The target is a bacterial protein containing a DUF4402 domain, and the starting binder is a nanobody of 118 residues.

Target sequence: MRSYLFAAAVMSLFATPALAQSGNVETRTGTIRAQVVRPLVLSHWSGFALRFGRFTAGTTPGTVVITASGGATATGGTTFVSGSTTATDRLIARGEPNRLISITTGPGSVSNGSATMSFTTVPSLPAGFIPAAGAGFFTVGGTLSVPSGQAPGNYTGTYPVTVSYN

Starting nanobody: QVQLVESGGGLVQPGGSLRLSCVDSRSILSLYSNNWYRQAPGKERELVAALSRGGDAGYADSVKGRFTISRDNAKNTVYLQMRDLKPEDTAVYYCNLQPEVEFSDGPWGQGTQVTVSS

Computed backbone of the complex, before any changes:
């Protein structure tokens, strides 16, 4: 009964699956992964603005359209005046080189202190890769709604811009 | 084939002036945003001045009031006039063209060294 094989089997009996099963503590190793990326920073230099120019409001509604590429048109009752200057806005995104970002611009309104006009905006692209230099410009165009008989004056306003990593 | 060539760098004392030039062999400056970047040793490249296709100029806060960007289309040249130079302006200065509707690098120059030391 006490063969060499039975001594090994008795050792296996002491190895004792019951000891492992009766433990009140279990420990395992987990894996943690993390990535640190450069902060995404949006900057606007004071020399740039979305400029709808100078125009007259007519007896019918119209618009002023500034494309993201810089084209400018006036429609309907709206007519540009001589010497009018128009411009896209320009913003700088800085972040992780070669990382994809999303670009969103929202609508706004402009005011002369008492009267308002609404506008929509369009960025030059809805998404793009941060350039290898870590920063780059994008432009913002828009469409201004000009009611018939809109009050004269200098109109100013703001619009929201959001950039995010994808 | 396409080259932007910067020139006008050098050694200058604090408070001094330099005018950098960037010559474009393809005569395309007016089709692009014209940008100046600089890179100091051990630092990331930073945008310091930009001139839009429409002629609007913008500047980083660190150089605003001291630097002026301009373009001469007849000479295919963009300039960076630097005045009241400070030791912090020491860097290699690069010109760059960027398409107005693309968020990407355009052509770069090889750079010109500016050193401001007493």
């Amino acid at each position: 009964m006490r063969s060499y094989l039975f001594a090994a089997a008795v050792m296996s009996l002491f190895a004792t699956p019951a000891l492992a099963q009766s433990g009140n503590v279990e420990t395992r190793t987990g894996t943690i992964r993390a990535q640190v990326v450069r902060p995404l920073v949006l900057s606007h230099w004071s020399g740039f603005a979305l400029r709808f120019g100078r125009f007259t409001a007519g007896t019918t509604p119209g618009t002023v359209v500034i494309t993201a590429s810089g084209g400018a048109t006036a429609t309907g009752g709206t007519t540009f005046v001589s010497g009018s200057t128009t411009a896209t806005d320009r913003l700088i995104a800085r972040g992780e080189p070669n990382r994809l970002i999303s670009i969103t611009t929202g609508p706004g309104s402009v005011s002369n202190g008492s009267a308002t006009m609404s506008f929509t905006t369009v960025p030059s692209l809805p998404a793009g890769f941060i350039p290898a230099a870590g920063a780059g410009f994008f432009t913002v165009g828009g469409t201004l709604s000009v009611p018939s008989g809109q009050a004269p004056g200098n109109y100013t306003g703001t619009y929201p811009v959001t950039v995010s990593y994808n | 084939q396409v080259q932007l060539v910067e020139s006008g760098g050098g050694l200058v004392q604090p408070g001094g002036s330099l005018r950098l030039s960037c010559v474009d062999s393809r005569s395309i400056l007016s089709l692009y945003s014209n940008n100046w970047y600089r890179q100091a040793p051990g630092k990331e490249r930073e945008l310091v001045a930009a001139l839009s296709r429409g002629g609007d100029a913008g500047y980083a806060d660190s150089v605003k009031g001291r630097f002026t960007i301009s373009r001469d289309n007849a000479k295919n040249t963009v300039y960076l006039q630097m005045r009241d130079l400070k030791p912090e302006d020491t860097a290699v200065y690069y010109c760059n063209l960027q398409p107005e509707v693309e968020f990407s690098d355009g052509p770069w120059g090889q750079g010109t060294q500016v050193t401001v030391s007493s």

Numbering runs sequentially along each chain, with no antibody scheme. All structures and outcomes here are computed predictions, untested by experiment.

The nanobody sits with its CDR3 loop against the target's strands, where binder Phe103 nestles among largely nonpolar residues. CDR2 lies beside the target's Phe48, Arg51, Ser69 and Arg90. The framework joins in: binder Leu47 rests on the target's Trp45, Ile92 and Phe137, while binder Glu44 pairs with target Arg38 and binder Lys64 hydrogen-bonds to target Ser46. Each round makes one replacement in the nanobody and compares it with the parent sequence, meaning the best design so far.

Q: Glu100 in CDR3 forms a salt bridge with the target's Arg90. Is binding tighter or looser after E100W?

A: Looser, by prediction, and the parent stays. The variant has no reliable placement on the target. The salt bridge is forfeited, and the large, rigid indole ring may simply not fit here.

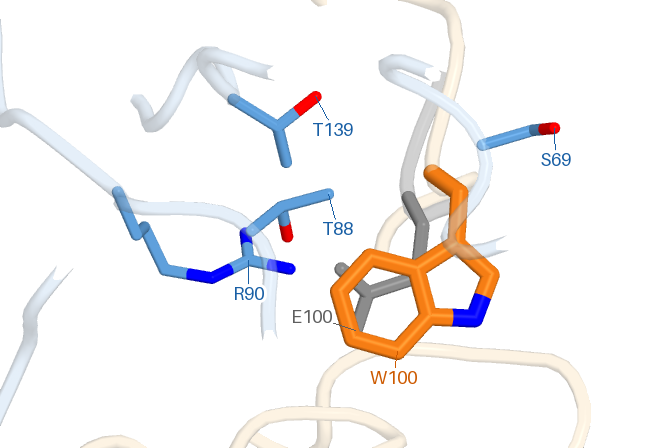
E100W near target Ser69, Thr88, Arg90 and Thr139, with the old side chain gray, the new one orange and target residues blue. In every panel, a dashed line is a polar contact in that particular model; the description keeps to bonds found in a majority of the models.

Q: Phe103 in CDR3 touches the target's Ala93, Ile101, Leu125, Gly128 through Pro131, Gly136 and Phe137. Is F103Y worth synthesizing for tighter binding?

A: No, it is predicted to bind worse, and no convincing complex emerges. Tyrosine adds only a hydroxyl, but burying a polar group in a snug, greasy pocket is probably costly.

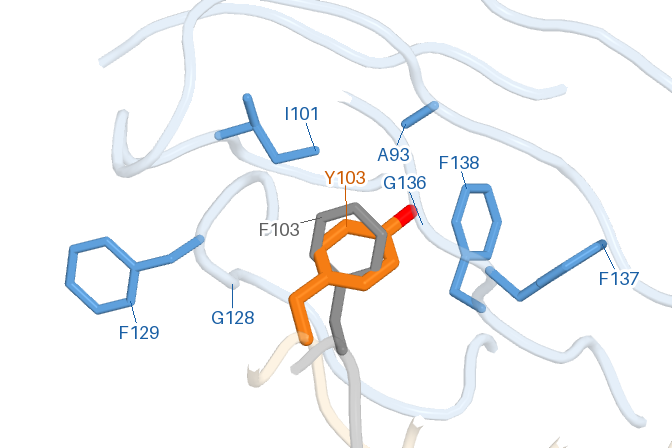
F103Y among target residues including Ala93, Ile101, Phe129 and Phe137.

Q: Asp56 in CDR2 leans on the target's Phe48 and makes a salt bridge with its Arg51. Is D56G bad news?

A: Yes, predicted binding suffers, and the nanobody's position becomes uncertain. Glycine has neither a charge to offer the arginine nor a side chain to lay against the ring, which likely explains the loss.

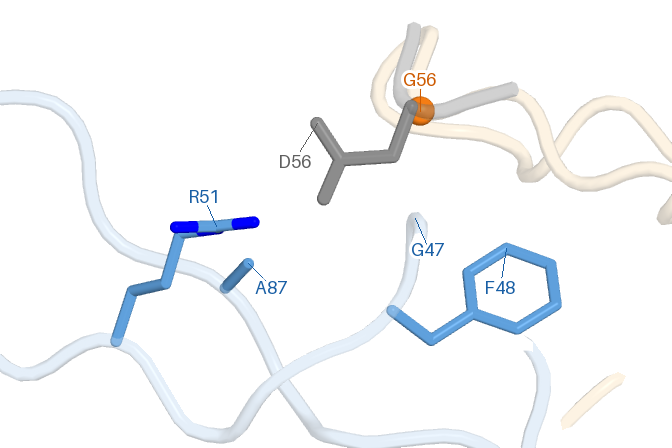
D56G with target Gly47, Phe48, Arg51 and Ala87.

Q: Tyr59 in CDR2 only grazes the target's Trp45. Can you tell whether Y59L damages the interface?

A: Yes, modelled binding declines, with no dependable arrangement of the two proteins. So faint a contact does not explain this; the tyrosine may help support the nanobody's own structure.

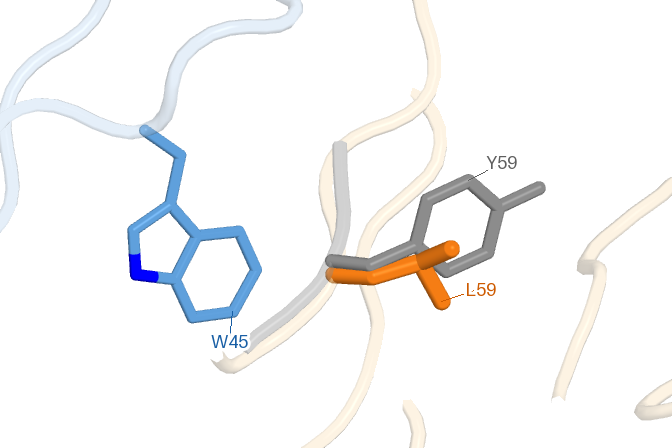
Y59L beside target Trp45.

Q: Gly58 in CDR2 brushes the target's Trp45 and Phe48. Which way does affinity move with G58F?

A: Downward, in the prediction, and no trustworthy docking remains. An aromatic ring looks like a natural partner for those two, but there may be room here for little more than backbone.

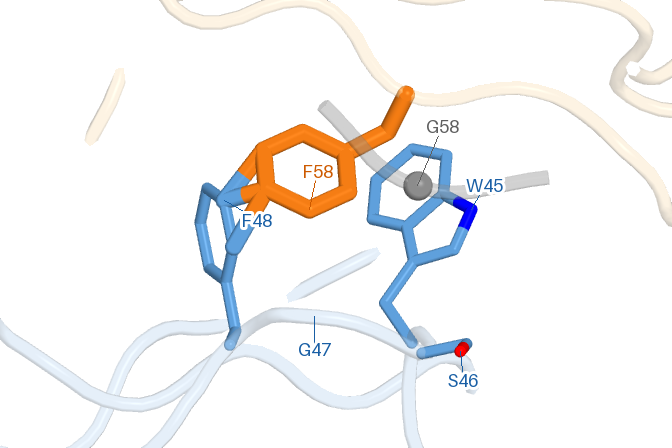
G58F alongside target Trp45, Ser46, Gly47 and Phe48.

Q: Gln98 in CDR3 rests against the target's Phe137 and hydrogen-bonds to its backbone. Tighter or looser after Q98V?

A: Neither, really: predicted binding is about the same, so the parent is kept. Valine makes no lasting contact with the target, while binder Glu100 now reaches target Thr139. The hydrogen bond seems dispensable, or its loss is offset.

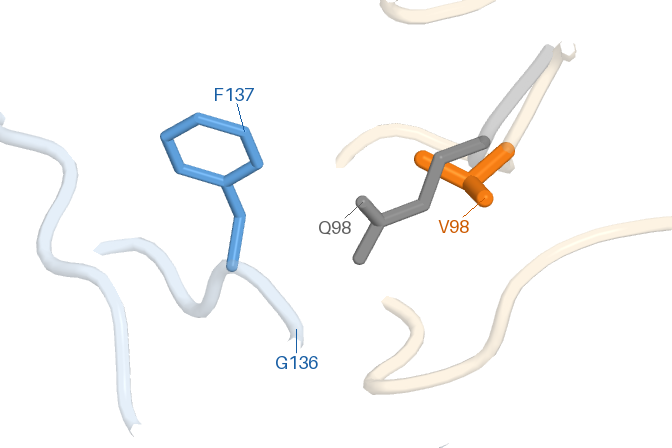
Q98V next to target Gly136 and Phe137.

Q: Asp105 in CDR3 lies against the target's Pro131 and hydrogen-bonds to the backbone of its Ala132. Is D105W worth making?

A: No, weaker binding is expected, and the variant finds no clear seat. Tryptophan cannot accept a backbone hydrogen bond as aspartate does, and it may crowd this target loop.

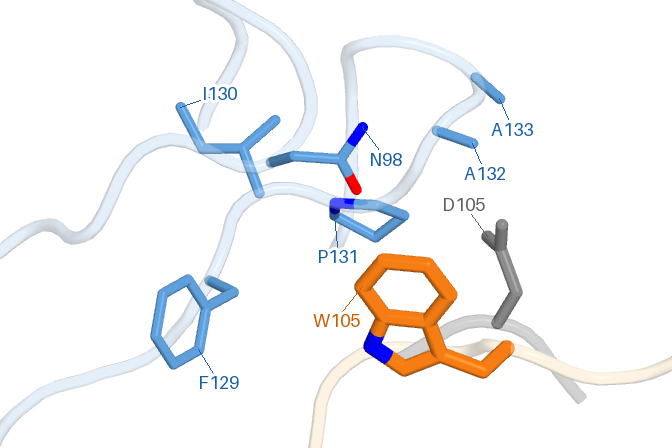
D105W near the target stretch from Phe129 to Ala133.

Q: Ala57 in CDR2 makes glancing contact with the target's Gly47 and Phe48. Does A57W spell trouble?

A: Yes, computed binding falls, and how the variant would sit is unresolved. As with its neighbour at 58, a light touch need not mean spare room, and the large ring could disturb CDR2.

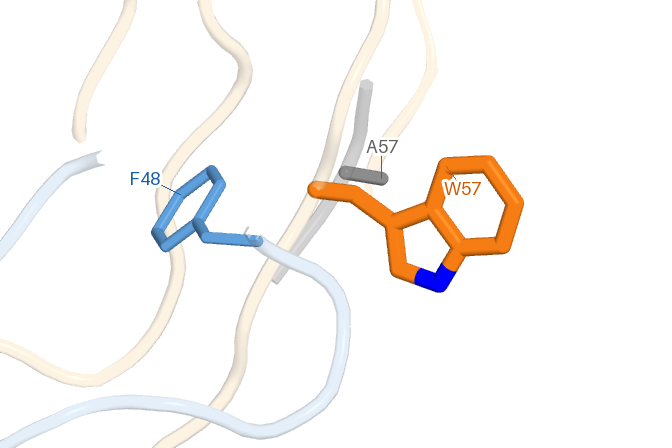
A57W beside target Phe48.

Q: Arg53 in CDR2 hydrogen-bonds to the backbone of the target's Ser69. Would R53G harm the interface?

A: Yes, binding is predicted to suffer, and the complex is no longer well defined. Glycine probably removes the reach that bond needs, and may also make the loop floppier.

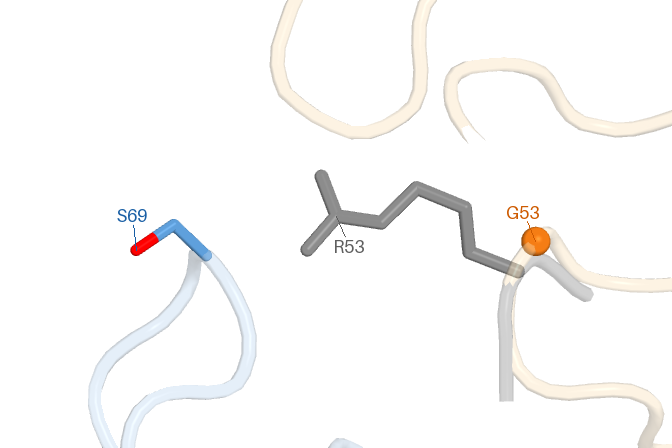
R53G with target Ser69.

Q: Ser52 in CDR2 sits against the target's Arg90. In which direction does S52D move affinity?

A: Nowhere much, by prediction, and the parent stands. Aspartate touches target Phe48 instead of pairing with Arg90, and binder Phe103 picks up target Phe138. An acid near an arginine apparently gains little unless the geometry lets them meet.

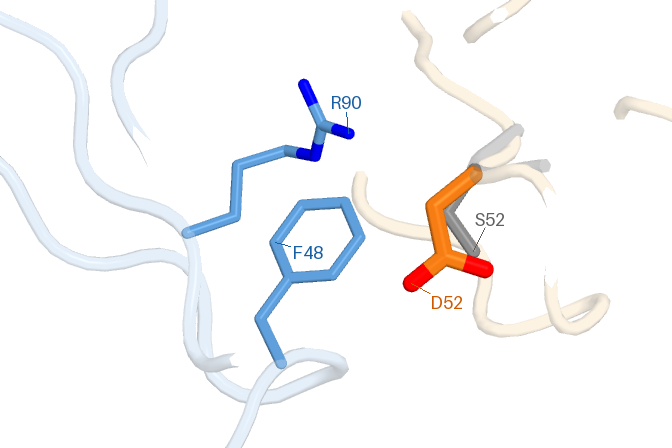
S52D with target Phe48 and Arg90.

Q: Back to Asp56, the partner of the target's Phe48 and Arg51. Does D56S bind tighter or looser?

A: Looser, the prediction says, with no credible bound arrangement. Serine keeps a small polar side chain yet fails as glycine does, suggesting that aspartate's charge or reach is what counts.

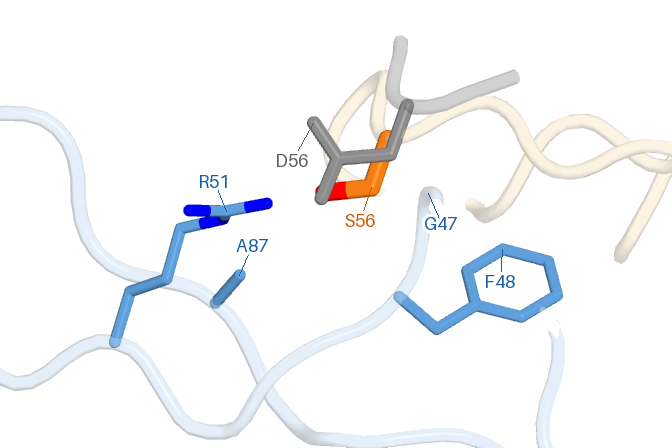
D56S with target Gly47, Phe48, Arg51 and Ala87.

Q: Gly58 lies at the fringe of the target's Trp45 and Phe48. Would G58V be worth synthesizing?

A: No, it is expected to bind worse, and its placement is doubtful. Valine is smaller than phenylalanine but also loses, so this spot may need glycine's tiny size or its backbone freedom.

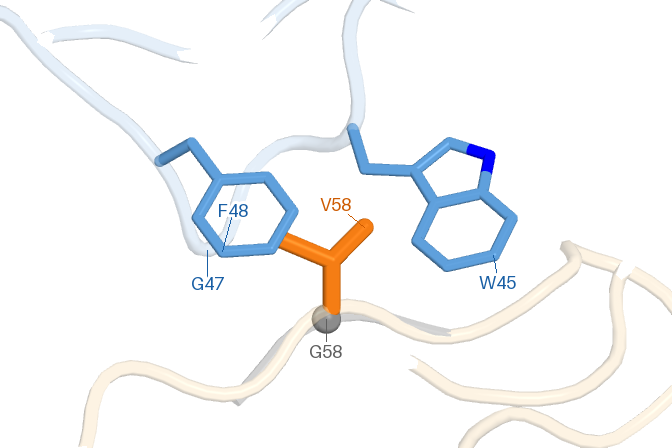
G58V laid onto the parent's pose, with target Trp45, Gly47 and Phe48.

Q: Gly54 in CDR2 has no stable contact with the target. Is G54E bad news for binding?

A: No, good news: predicted binding rises, and this variant becomes the parent sequence. Glutamate rests on the target's Ala87, hydrogen-bonds to both the backbone and side chain of Thr88, and forms a salt bridge with Arg90. Binder Asn35 also meets target Phe137. The long acidic side chain seems to reach polar partners that glycine leaves unused.

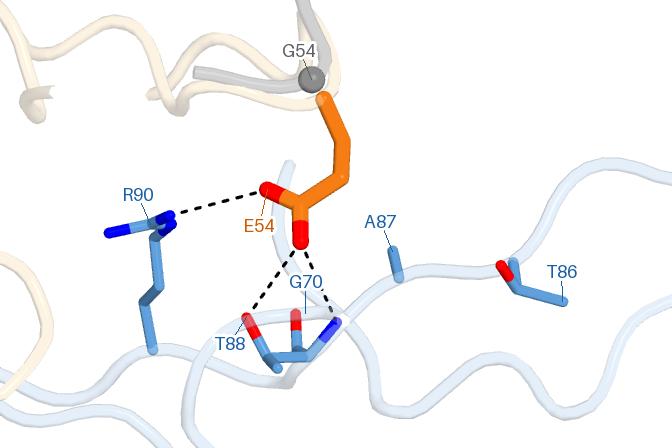
G54E with target Gly70, Thr86, Ala87, Thr88 and Arg90.

Q: Phe103 fills the pocket lined by the target's Ile101, Phe129, Phe137 and their neighbours. Can you say whether F103M damages the interface?

A: No damage is predicted; binding likely benefits, and Met103 joins Glu54 in the parent. Methionine touches fewer target residues, namely Ile101, Gly128, Gly136 and Phe137. Binder Val101 gains target Ser124, while binder Asn35 leaves Phe137. Contacts alone do not explain the gain, but a flexible nonpolar chain may fit more comfortably than a rigid ring.

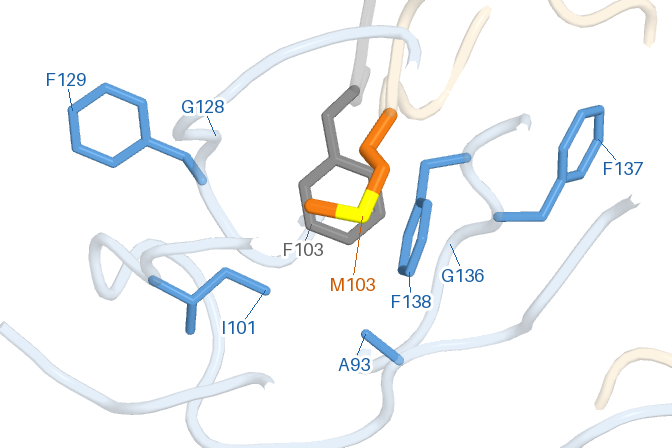
F103M among target residues including Ala93, Ile101, Phe129 and Phe137.

Q: Ser104 in CDR3 just skims the target's Pro131. Where does affinity go with S104G?

A: It stays roughly put in the prediction, so serine remains. Glycine skims Pro131 too. Binder Val101 adds a backbone hydrogen bond to target Ser124, binder Met103 trades target Gly128 for Ile130, and binder Asp105 stops resting on target Ala132. These shifts appear to cancel.

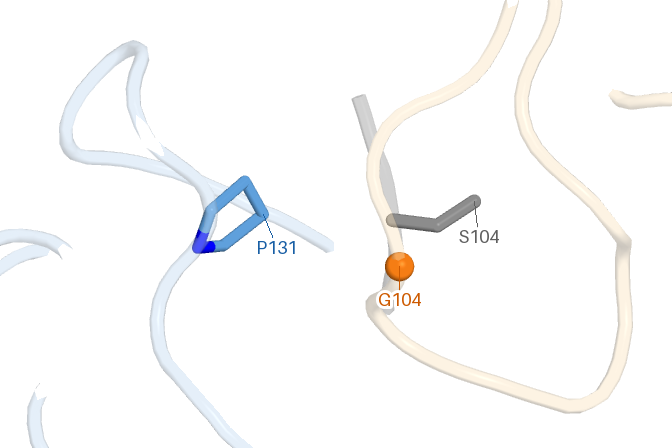
S104G beside target Pro131.

Q: Glu100 still forms its salt bridge with the target's Arg90. Tighter or looser after E100I?

A: Tighter, as modelled, and the replacement is carried forward. Isoleucine settles against target Ser69, and binder Ala50 gains target Trp45. A compact nonpolar side chain seems to fit where tryptophan does not. Glu54, absent when tryptophan is tried, may also make a second acid near Arg90 unnecessary, though no round tests that.

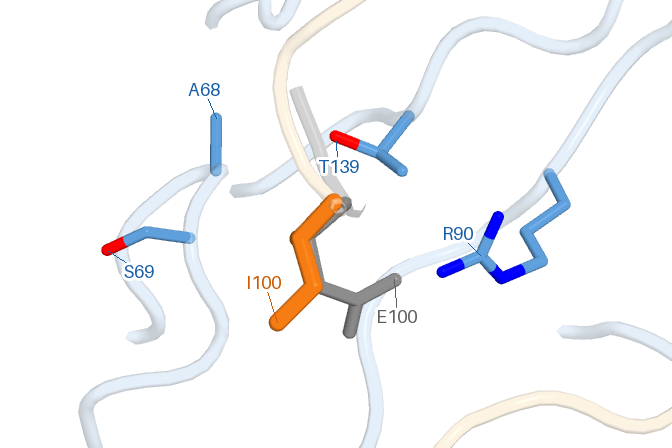
E100I with target Ala68, Ser69, Arg90 and Thr139.

Q: Ile100 now lies against the target's Ser69. Is I100L worth making for tighter binding?

A: Probably not; predicted binding looks unchanged, and isoleucine stays. Leucine touches the same serine, suggesting that size and nonpolar character matter more than where the chain branches.

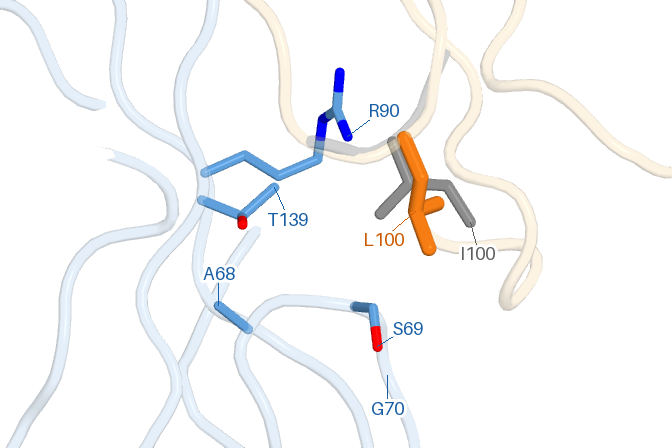
I100L with target Ala68, Ser69, Gly70, Arg90 and Thr139.

The best design overall carries G54E, F103M and E100I. It is predicted to bind far better than the starting nanobody, although confidence in its interface is only moderate.

Final nanobody: QVQLVESGGGLVQPGGSLRLSCVDSRSILSLYSNNWYRQAPGKERELVAALSREGDAGYADSVKGRFTISRDNAKNTVYLQMRDLKPEDTAVYYCNLQPIVEMSDGPWGQGTQVTVSS

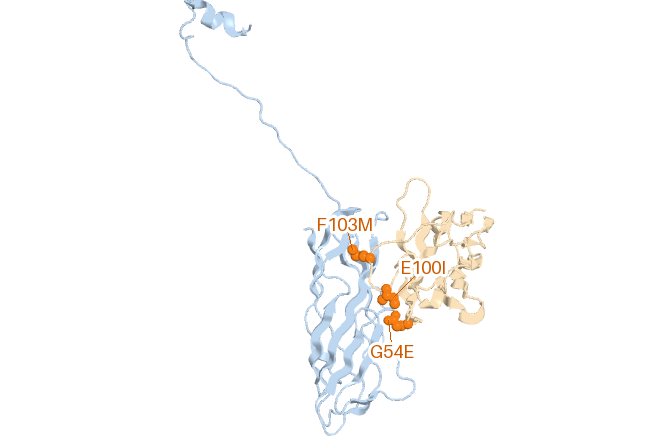
The whole final complex, with the target pale blue, the binder pale orange and the side chains that differ from the start as orange spheres.

What does this target want from a binder? The predictions favor a flexible nonpolar side chain at binder position 103, where methionine occupies the pocket around the target's Ile101, Phe129 and Phe137. At 100 they favor a medium aliphatic residue, isoleucine or leucine, against target Ser69. Binder Leu47 and Ala50 cover the target's Trp45 and Phe137 in the final model, though neither is varied.

Around this core, the predictions favor well-placed polar groups. Binder Glu54 keeps its hydrogen bonds to target Thr88 in the final model, although its salt bridge to Arg90 no longer appears. Binder Asp56 pairs with target Arg51, binder Arg53 reaches the backbone of target Ser69, and binder Asp105 bonds to the target loop, now at Ala133. Positions 52, 98 and 104 tolerate the replacements tried without gaining from them.

The predictions advise against tyrosine at 103, tryptophan at 57, 100 or 105, and trimming Arg53 or Asp56. They also favor leaving Gly58 and Tyr59 alone, however lightly those two touch the target.